User: The target is a DUF1918 domain-containing protein from Micrococcaceae: MEAQRVSTGQLRIGDHIEAWHRGKLFHRGRVTDVVPALELFWILDARTGTRKLLDPEALEIRHVEDPAQPLNRLSPA

The starting nanobody, numbered sequentially along its chain, is: QVQLVESGGGLVQPGGSLRLSCAASGFTLSNYIVAWFRQAPGKEREGVSWLSSSGDASTYVDSVKDRFTISRHNANNTVYLQMNMLKPEDTAIYYCAASKTARRLVTGIPADYWGQGTQVTVSS

Computed backbone of the complex, before any changes:
Amino acid sequence: MEAQRVSTGQLRIGDHIEAWHRGKLFHRGRVTDVVPALELFWILDARTGTRKLLDPEALEIRHVEDPAQPLNRLSPA
Amino acid sequence: QVQLVESGGGLVQPGGSLRLSCAASGFTLSNYIVAWFRQAPGKEREGVSWLSSSGDASTYVDSVKDRFTISRHNANNTVYLQMNMLKPEDTAIYYCAASKTARRLVTGIPADYWGQGTQVTVSS
Repeated sequence: MEAQRVSTGQLRIGDHIEAWHRGKLFHRGRVTDVVPALELFWILDARTGTRKLLDPEALEIRHVEDPAQPLNRLSPA
Repeated sequence: QVQLVESGGGLVQPGGSLRLSCAASGFTLSNYIVAWFRQAPGKEREGVSWLSSSGDASTYVDSVKDRFTISRHNANNTVYLQMNMLKPEDTAIYYCAASKTARRLVTGIPADYWGQGTQVTVSS
């Protein structure tokens, strides 16, 4: 049981996550939809720009800060 | 004697519609999550849509969203894929699959049951 492993009940649209398996990063992106009845969720994959359907029981999901979000943007938009 | 059987494929013009059926025999689909997959020539099999065992929750890949609708009729032990506004890119063999867990229908792990497939060809 992983201390950082999450279930679909702990995921919200807009969360930034990484999906890991056996010490390797497989996906990183922003949660765009959660389908609790299927225990699955969608991310917008940051690397590919396409949506991926993920199973939080199959991958170790870690909440992370938005790597693309500027830190309260010190420059104009 | 346990099997899933797809039907309803065929040749259709772009913009047309088809309704695929996936009938189970030898087991009861109501306890299973069901998904449709497709495989175009020279490509890997890809998931298209997923439906909860209750039929209340469904989800789709973006390329078919708003054009395809997955549904189930548990009394007939059958799942359907209504495909509207078909495009040449939808040409593929379509398979239904059933599993008690979603992971087998997402991660490439073989599902508990697979159908033999039905051909859909979208061409003028």

Expert: Every structure and effect on binding here is a computational prediction, not a measurement.

User: In the first trial, is S52A/G55T/V106L predicted to hold the target more firmly than the starting design does?

Expert: Yes, more firmly, and it becomes the current lead. In CDR3, Val106 lay against the target's Leu40 and Leu53, and the longer leucine also reaches Leu54 and Asp55. In CDR2, Ala52 keeps serine's contact with target Leu38 and adds Ala37, which the binder's new Thr55 grazes. Fuller coverage of this largely nonpolar surface probably helps, though no substitution can be credited alone.

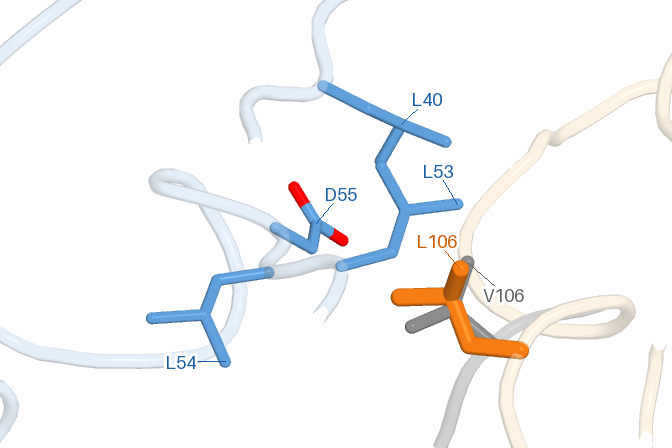
V106L, with the old side chain gray, the new one orange, and target Leu40, Leu53, Leu54 and Asp55 blue. In every panel, a dashed line is a polar contact in that particular model; the description keeps to bonds found in a majority of the models.

User: How would you classify the predicted effect of I33A/S54N/A102P/R103N on affinity: enhancing, neutral or detrimental?

Expert: Enhancing, so all four substitutions carry into the current lead. In CDR3, Arg103 rested against target Asp55. Asn103 hydrogen-bonds to it, packs against Glu39 and Leu40, and forms a backbone-to-backbone hydrogen bond with Leu38. The binder's position 102, now proline, trades target Leu40 for Leu38 and Glu39, and may stiffen the loop.

In CDR1, the smaller Ala33 only brushes target Leu38, while the binder's Trp50 switches from target Trp42 to Leu38. Binder Asn54 grazes target Ala37. A closer-fitting CDR3 plausibly explains the gain.

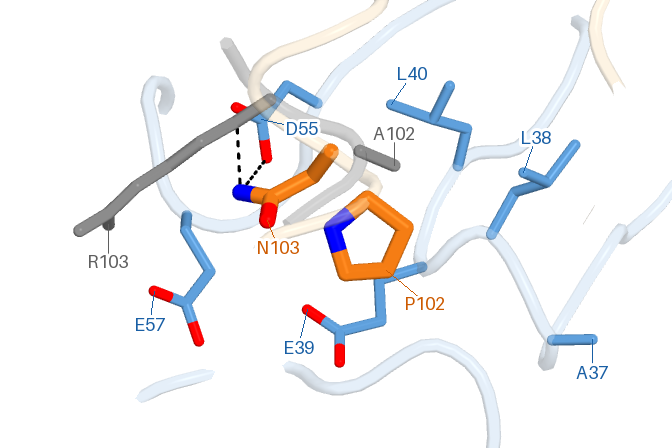
R103N and A102P by target Leu38, Glu39, Leu40 and Asp55, with the old binder laid onto the new pose.

User: Would A52S/N103M change predicted binding relative to the current lead?

Expert: Yes, it becomes much weaker. Binder Ser52 touches target Ala37 and Leu38 as alanine did. Met103, however, loses asparagine's hydrogen bonds and its packing on target Glu39 and Leu40, lying against Asp55 and Glu57 instead. Binder Thr59 also stops packing on target Trp42. Losing the polar amide at 103 seems the likeliest cause.

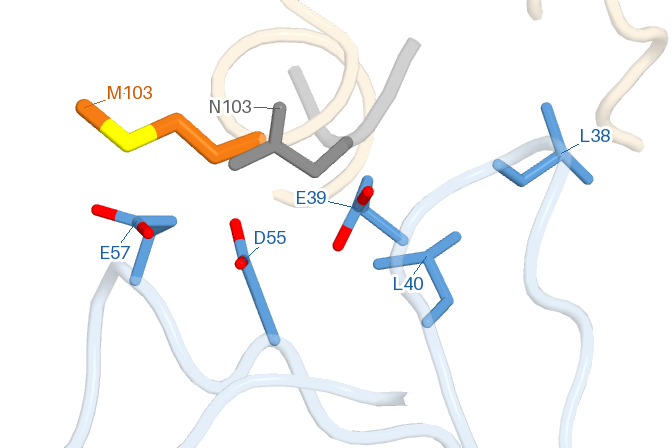
N103M beside target Leu38, Glu39, Leu40, Asp55 and Glu57.

User: With L51F/N54T/N103D/L106V, is modelled binding tightened or loosened?

Expert: Greatly loosened, by the look of it. No reliable pose emerges, so the new contacts are unknown. The binder's Leu51 and Asn54 only skimmed the target. Asp103 would bring negative charge toward target Glu39 and Asp55, and Val106 shortens the side chain that reached target Leu54. Either could contribute.

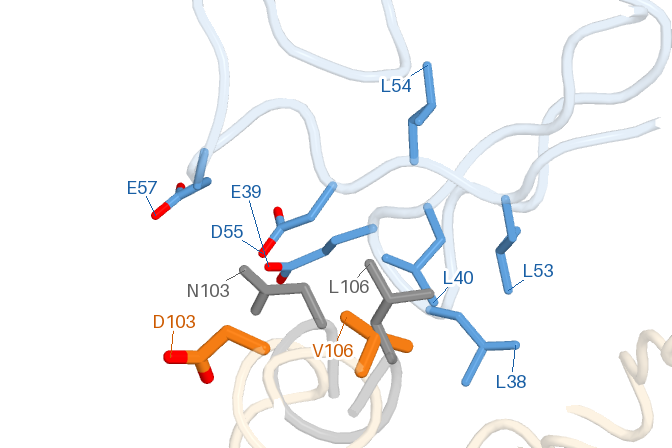
N103D and L106V laid onto the earlier pose, near target Glu39, Leu40, Leu53 and Asp55.

User: I'm curious whether L51F/L106Y is expected to grip more firmly than the current lead.

Expert: No, far less firmly, with no dependable pose. Binder Leu106 fits against target Leu40, Leu53 and Leu54, where tyrosine's broad ring may be too bulky. Binder Leu51 hardly meets target Leu38, so phenylalanine there might instead disturb the nanobody's own packing.

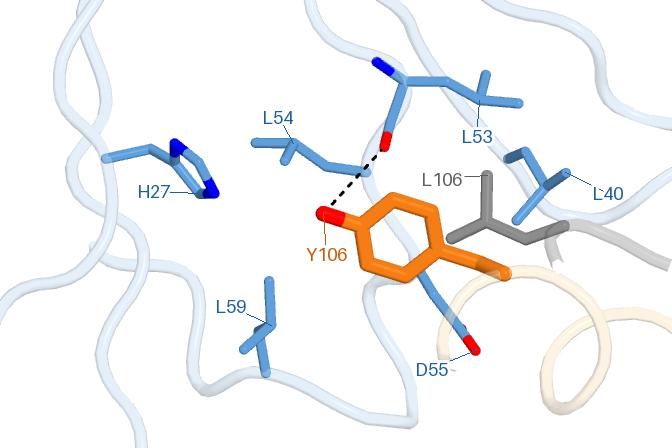
L106Y with target Leu40, Leu53, Leu54 and Asp55.

User: Is N54W/T59Y predicted to be enhancing, neutral or detrimental?

Expert: Strongly detrimental, and the binder's placement becomes uncertain. In CDR2, Thr59 packs against target Val35 and Trp42 and hydrogen-bonds to Trp42. Tyrosine holds its hydroxyl much farther out, probably spoiling that geometry. Tryptophan also adds considerable bulk where binder Asn54 just grazed target Ala37.

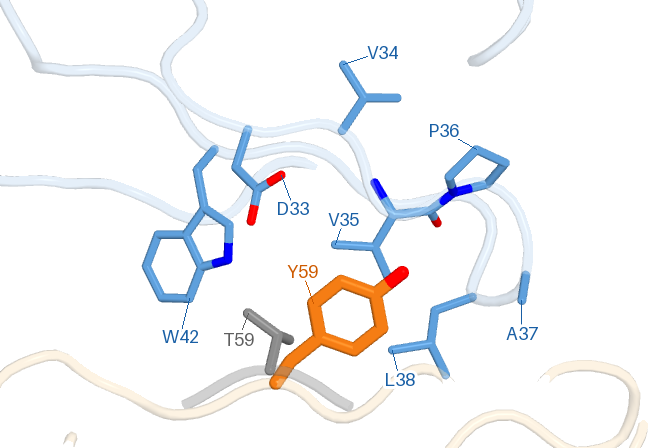
T59Y laid onto the earlier pose, near target Val35, Leu38 and Trp42.

User: Would L51Y/A57K/T59S/P102A be expected to bind any differently?

Expert: Yes, far more weakly, without a trustworthy pose. On the binder, Ser59 keeps a hydroxyl but lacks threonine's methyl, and Ala102 gives up the ring that lay against target Leu38 and Glu39. Tyr51 and Lys57 put large side chains where smaller ones skimmed target Leu38 and Ala37. Their effects cannot be separated.

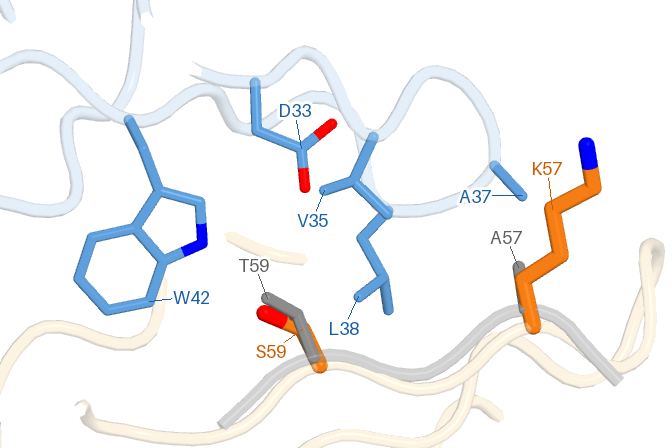
T59S and A57K laid onto the earlier pose, near target Val35, Ala37 and Trp42.

User: Does L51A/N103D/L106Y tighten or loosen predicted binding?

Expert: It appears to loosen it sharply, leaving no convincing pose. Unlike the binder's Asn103, aspartate has no side-chain donor for target Asp55, and Tyr106 may again crowd the target's leucines. Binder Leu51 shrinks this time, so excess bulk at 51 cannot explain every loss involving it.

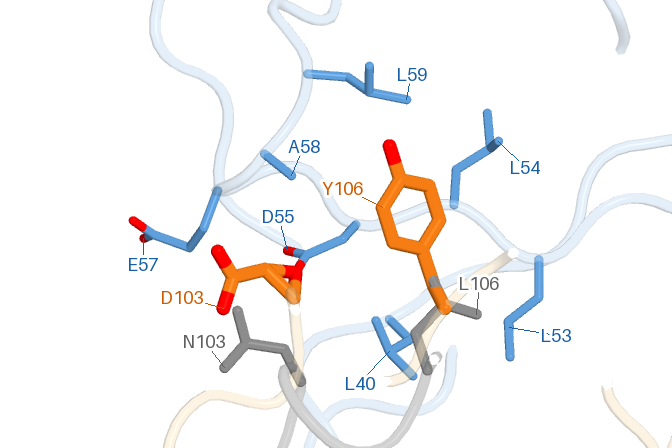
L106Y and N103D near target Leu40, Leu53, Asp55 and Glu57.

User: I'd like your view on whether L51N/A52M/N54S/L106I gives a firmer modelled hold.

Expert: No, a much weaker one, with the pose unresolved. Binder Ala52 sits against target Ala37 and Leu38, where methionine may not fit. Ile106 stays nonpolar but branches earlier than leucine, perhaps suiting the target's leucine patch less well. The light contacts of binder Leu51 and Asn54 explain little.

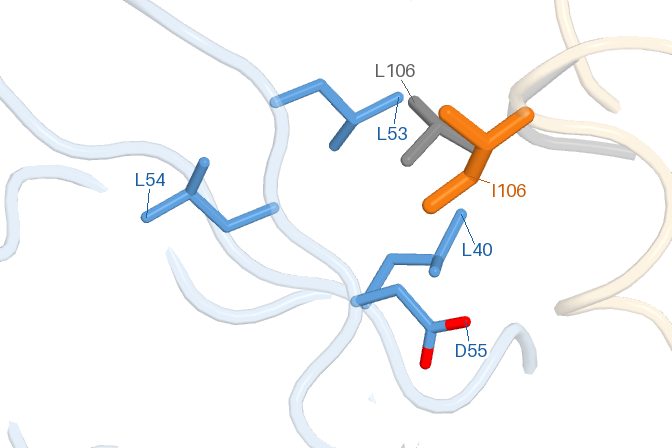
L106I beside target Leu40, Leu53, Leu54 and Asp55.

User: Classify the computed effect of A33L/T55I/P102G/L106R: enhancing, neutral or detrimental?

Expert: Heavily detrimental, and the pose shifts. Binder Arg106 leaves the target's Leu40, Leu53 and Leu54, lying along Asp55, Ala58 and Leu59. Gly102 loses proline's contacts and merely brushes target Asp55, while binder Asn103 loses its hydrogen bond to Asp55 and its packing on Leu40.

The binder's Leu33 and Ile55 press more fully on target Leu38 and Ala37 respectively, and its Trp50 and Thr59 gain packing too. These additions apparently cannot offset a displaced CDR3.

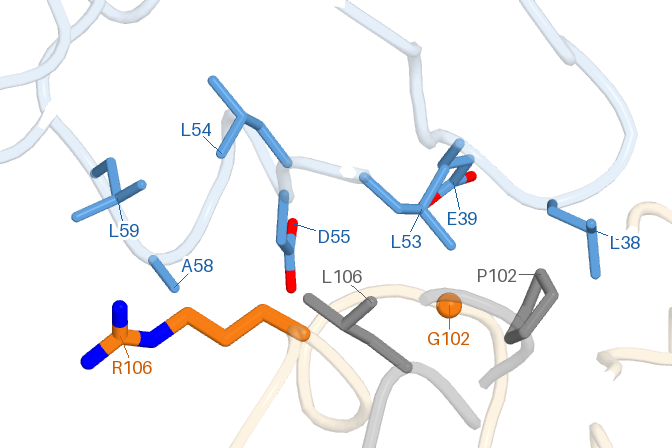
L106R and P102G with target Leu38, Leu53, Asp55, Ala58 and Leu59.

User: Would T55Y/T59V/N103Y make any difference to expected binding?

Expert: Yes, it is far weaker, and no pose is credible. Binder Val59 has threonine's shape without the hydroxyl, presumably forfeiting the hydrogen bond to target Trp42. Tyr103 replaces the compact amide by target Asp55 with a large ring, and binder Tyr55 adds bulk near target Ala37.

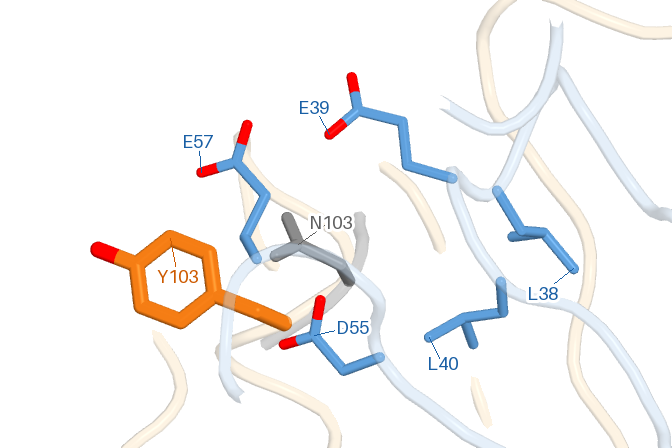
N103Y laid onto the earlier pose, among target Leu38, Glu39, Leu40 and Asp55.

User: With A33I/P102A/N103R/I109P, does the modelled interface tighten or loosen?

Expert: It seems to loosen considerably. Three substitutions restore starting residues, and the older contacts return: binder Ile33 packs on target Leu38, Ala102 on Leu40, and Arg103 only on Asp55. The backbone hydrogen bond with target Leu38 disappears, as does binder Trp50's contact there. A positive charge at 103 thus looks a poor trade for asparagine's fit. Binder residue 109 makes no lasting contact either way, though proline could alter the loop.

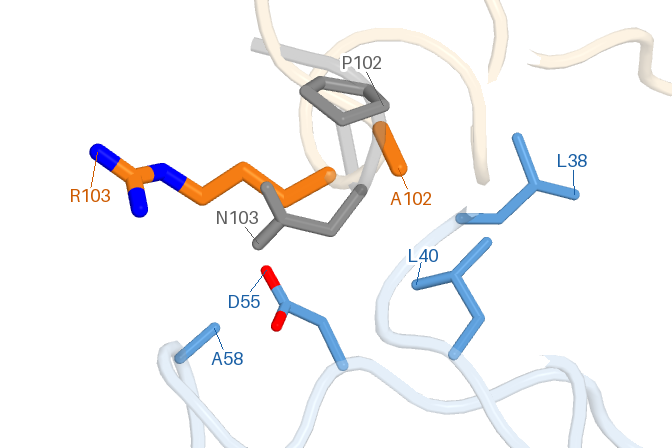
N103R and P102A near target Leu38, Leu40 and Asp55, with the old binder laid onto the new pose.

User: I wonder whether T59M/N103K is predicted to bind more firmly than the current lead.

Expert: No, much less firmly, with no reliable placement. Both substitutions replace short hydrogen-bonding binder residues with long, flexible ones. Met59 has no hydroxyl for target Trp42, and Lys103, although opposite in charge to target Asp55, probably cannot reproduce asparagine's close fit.

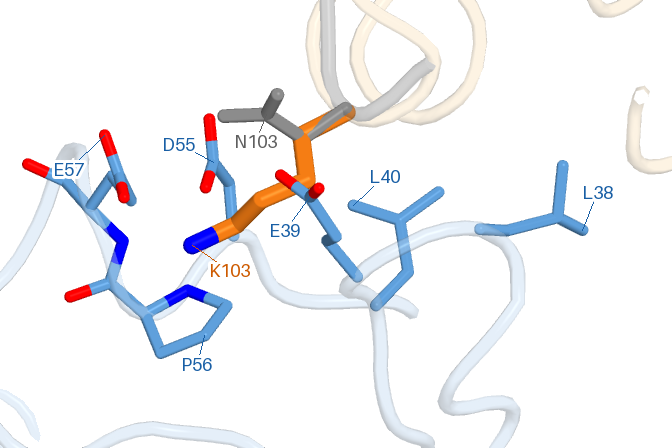
N103K laid onto the earlier pose, near target Glu39, Asp55 and Glu57.

User: Does W50Y/L51F/T59S/P102L come out as enhancing, neutral or detrimental in the predictions?

Expert: Severely detrimental, and the complex has no well-defined arrangement. Binder Trp50 spans target Leu38 and Leu53, which tyrosine's smaller ring may not manage. Ser59 loses a methyl by target Trp42, Leu102 removes proline's backbone restraint, and Phe51 again alters a binder position that scarcely meets the target. None is singled out.

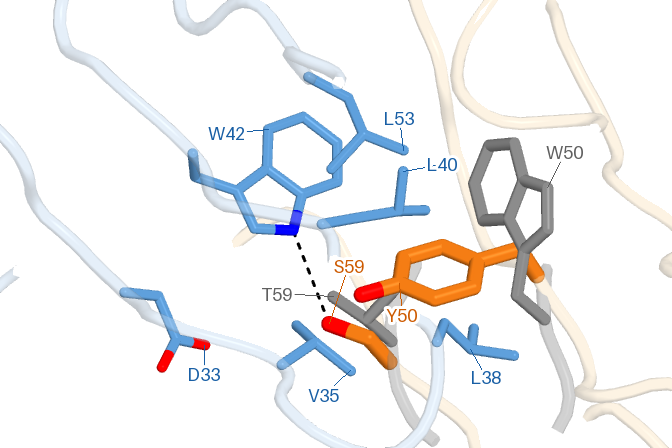
T59S and W50Y with target Val35, Leu38, Trp42 and Leu53.

User: Would L51Q/A52P/N103D alter computed binding?

Expert: Yes, it weakens greatly, and the pose is uncertain. Binder Asp103 again risks repulsion from target Asp55. Proline may distort CDR2 where Ala52 meets target Ala37 and Leu38, and Gln51 makes a nonpolar binder position polar, possibly unsettling the same loop.

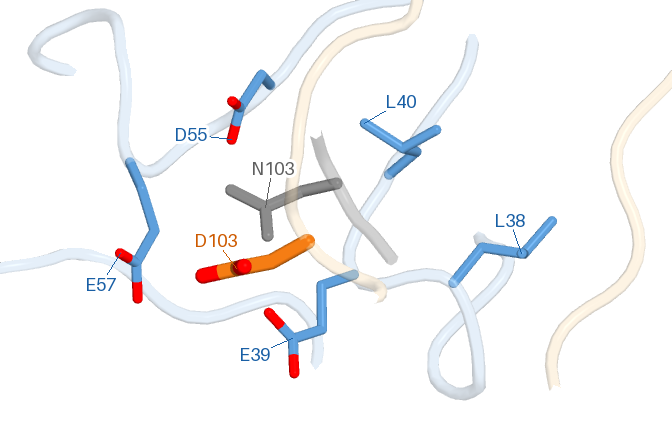
N103D laid onto the earlier pose, beside target Glu39, Asp55 and Glu57.

User: With A57V/S58T, is predicted binding tightened or loosened?

Expert: Tightened, by the look of it, making this the current lead. In CDR2, Ala57 only brushed target Ala37, whereas valine packs against it, a sensible nonpolar match. Binder residue 58 has no steady target contact as serine or threonine, and Thr59 stops packing on target Val35. Val57 offers the more direct explanation, though Thr58 could help indirectly.

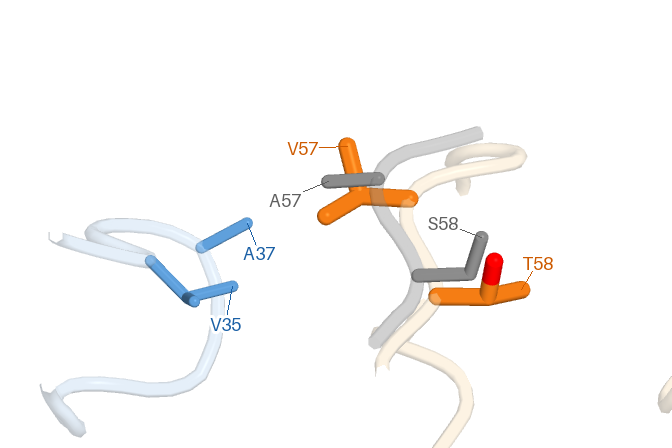
A57V and S58T near target Val35 and Ala37.

User: Which design is best overall, and what does this target want from a binder?

Expert: The best combines S52A/G55T/V106L, I33A/S54N/A102P/R103N and A57V/S58T. It has a confidently modelled interface and is predicted to bind far better than the start.

Its sequence is: QVQLVESGGGLVQPGGSLRLSCAASGFTLSNYAVAWFRQAPGKEREGVSWLASNTDVTTYVDSVKDRFTISRHNANNTVYLQMNMLKPEDTAIYYCAASKTPNRLLTGIPADYWGQGTQVTVSS

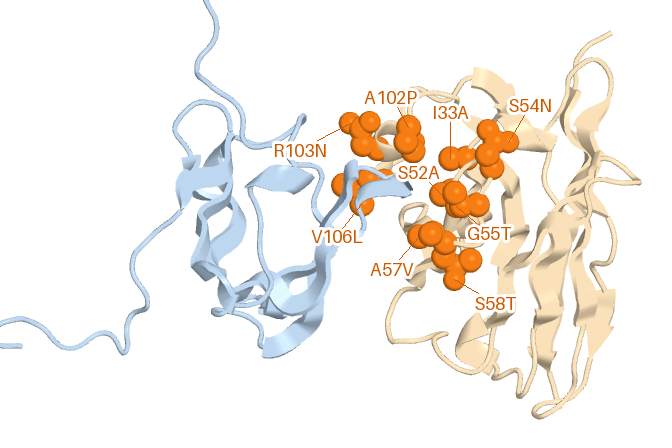
The final complex, with the target pale blue, the binder pale orange, and side chains that differ from the start as orange spheres.

The predictions favor closely fitting nonpolar side chains over the target's hydrophobic surface: binder Ala52 and Val57 at target Ala37, Trp50 across Leu38 and Leu53, Pro102 against Leu38 and Glu39, and Leu106 over Leu40, Leu53 and Leu54.

They also favor short polar residues at two binder positions. Thr59 hydrogen-bonds to target Trp42, and Asn103 to target Asp55 and Glu57, with its backbone bonded to Leu38. In the framework, Asp62 forms a salt bridge with target Arg51, which also lies near the binder's like-charged Lys65; neither binder residue is varied.

The predictions discourage charged or bulky residues at binder positions 103 and 106, and replacing Thr59 or Pro102. Every variant altering binder Leu51 also fares badly, although its slight contact does not explain why. Since substitutions always come in groups, these preferences remain inferences.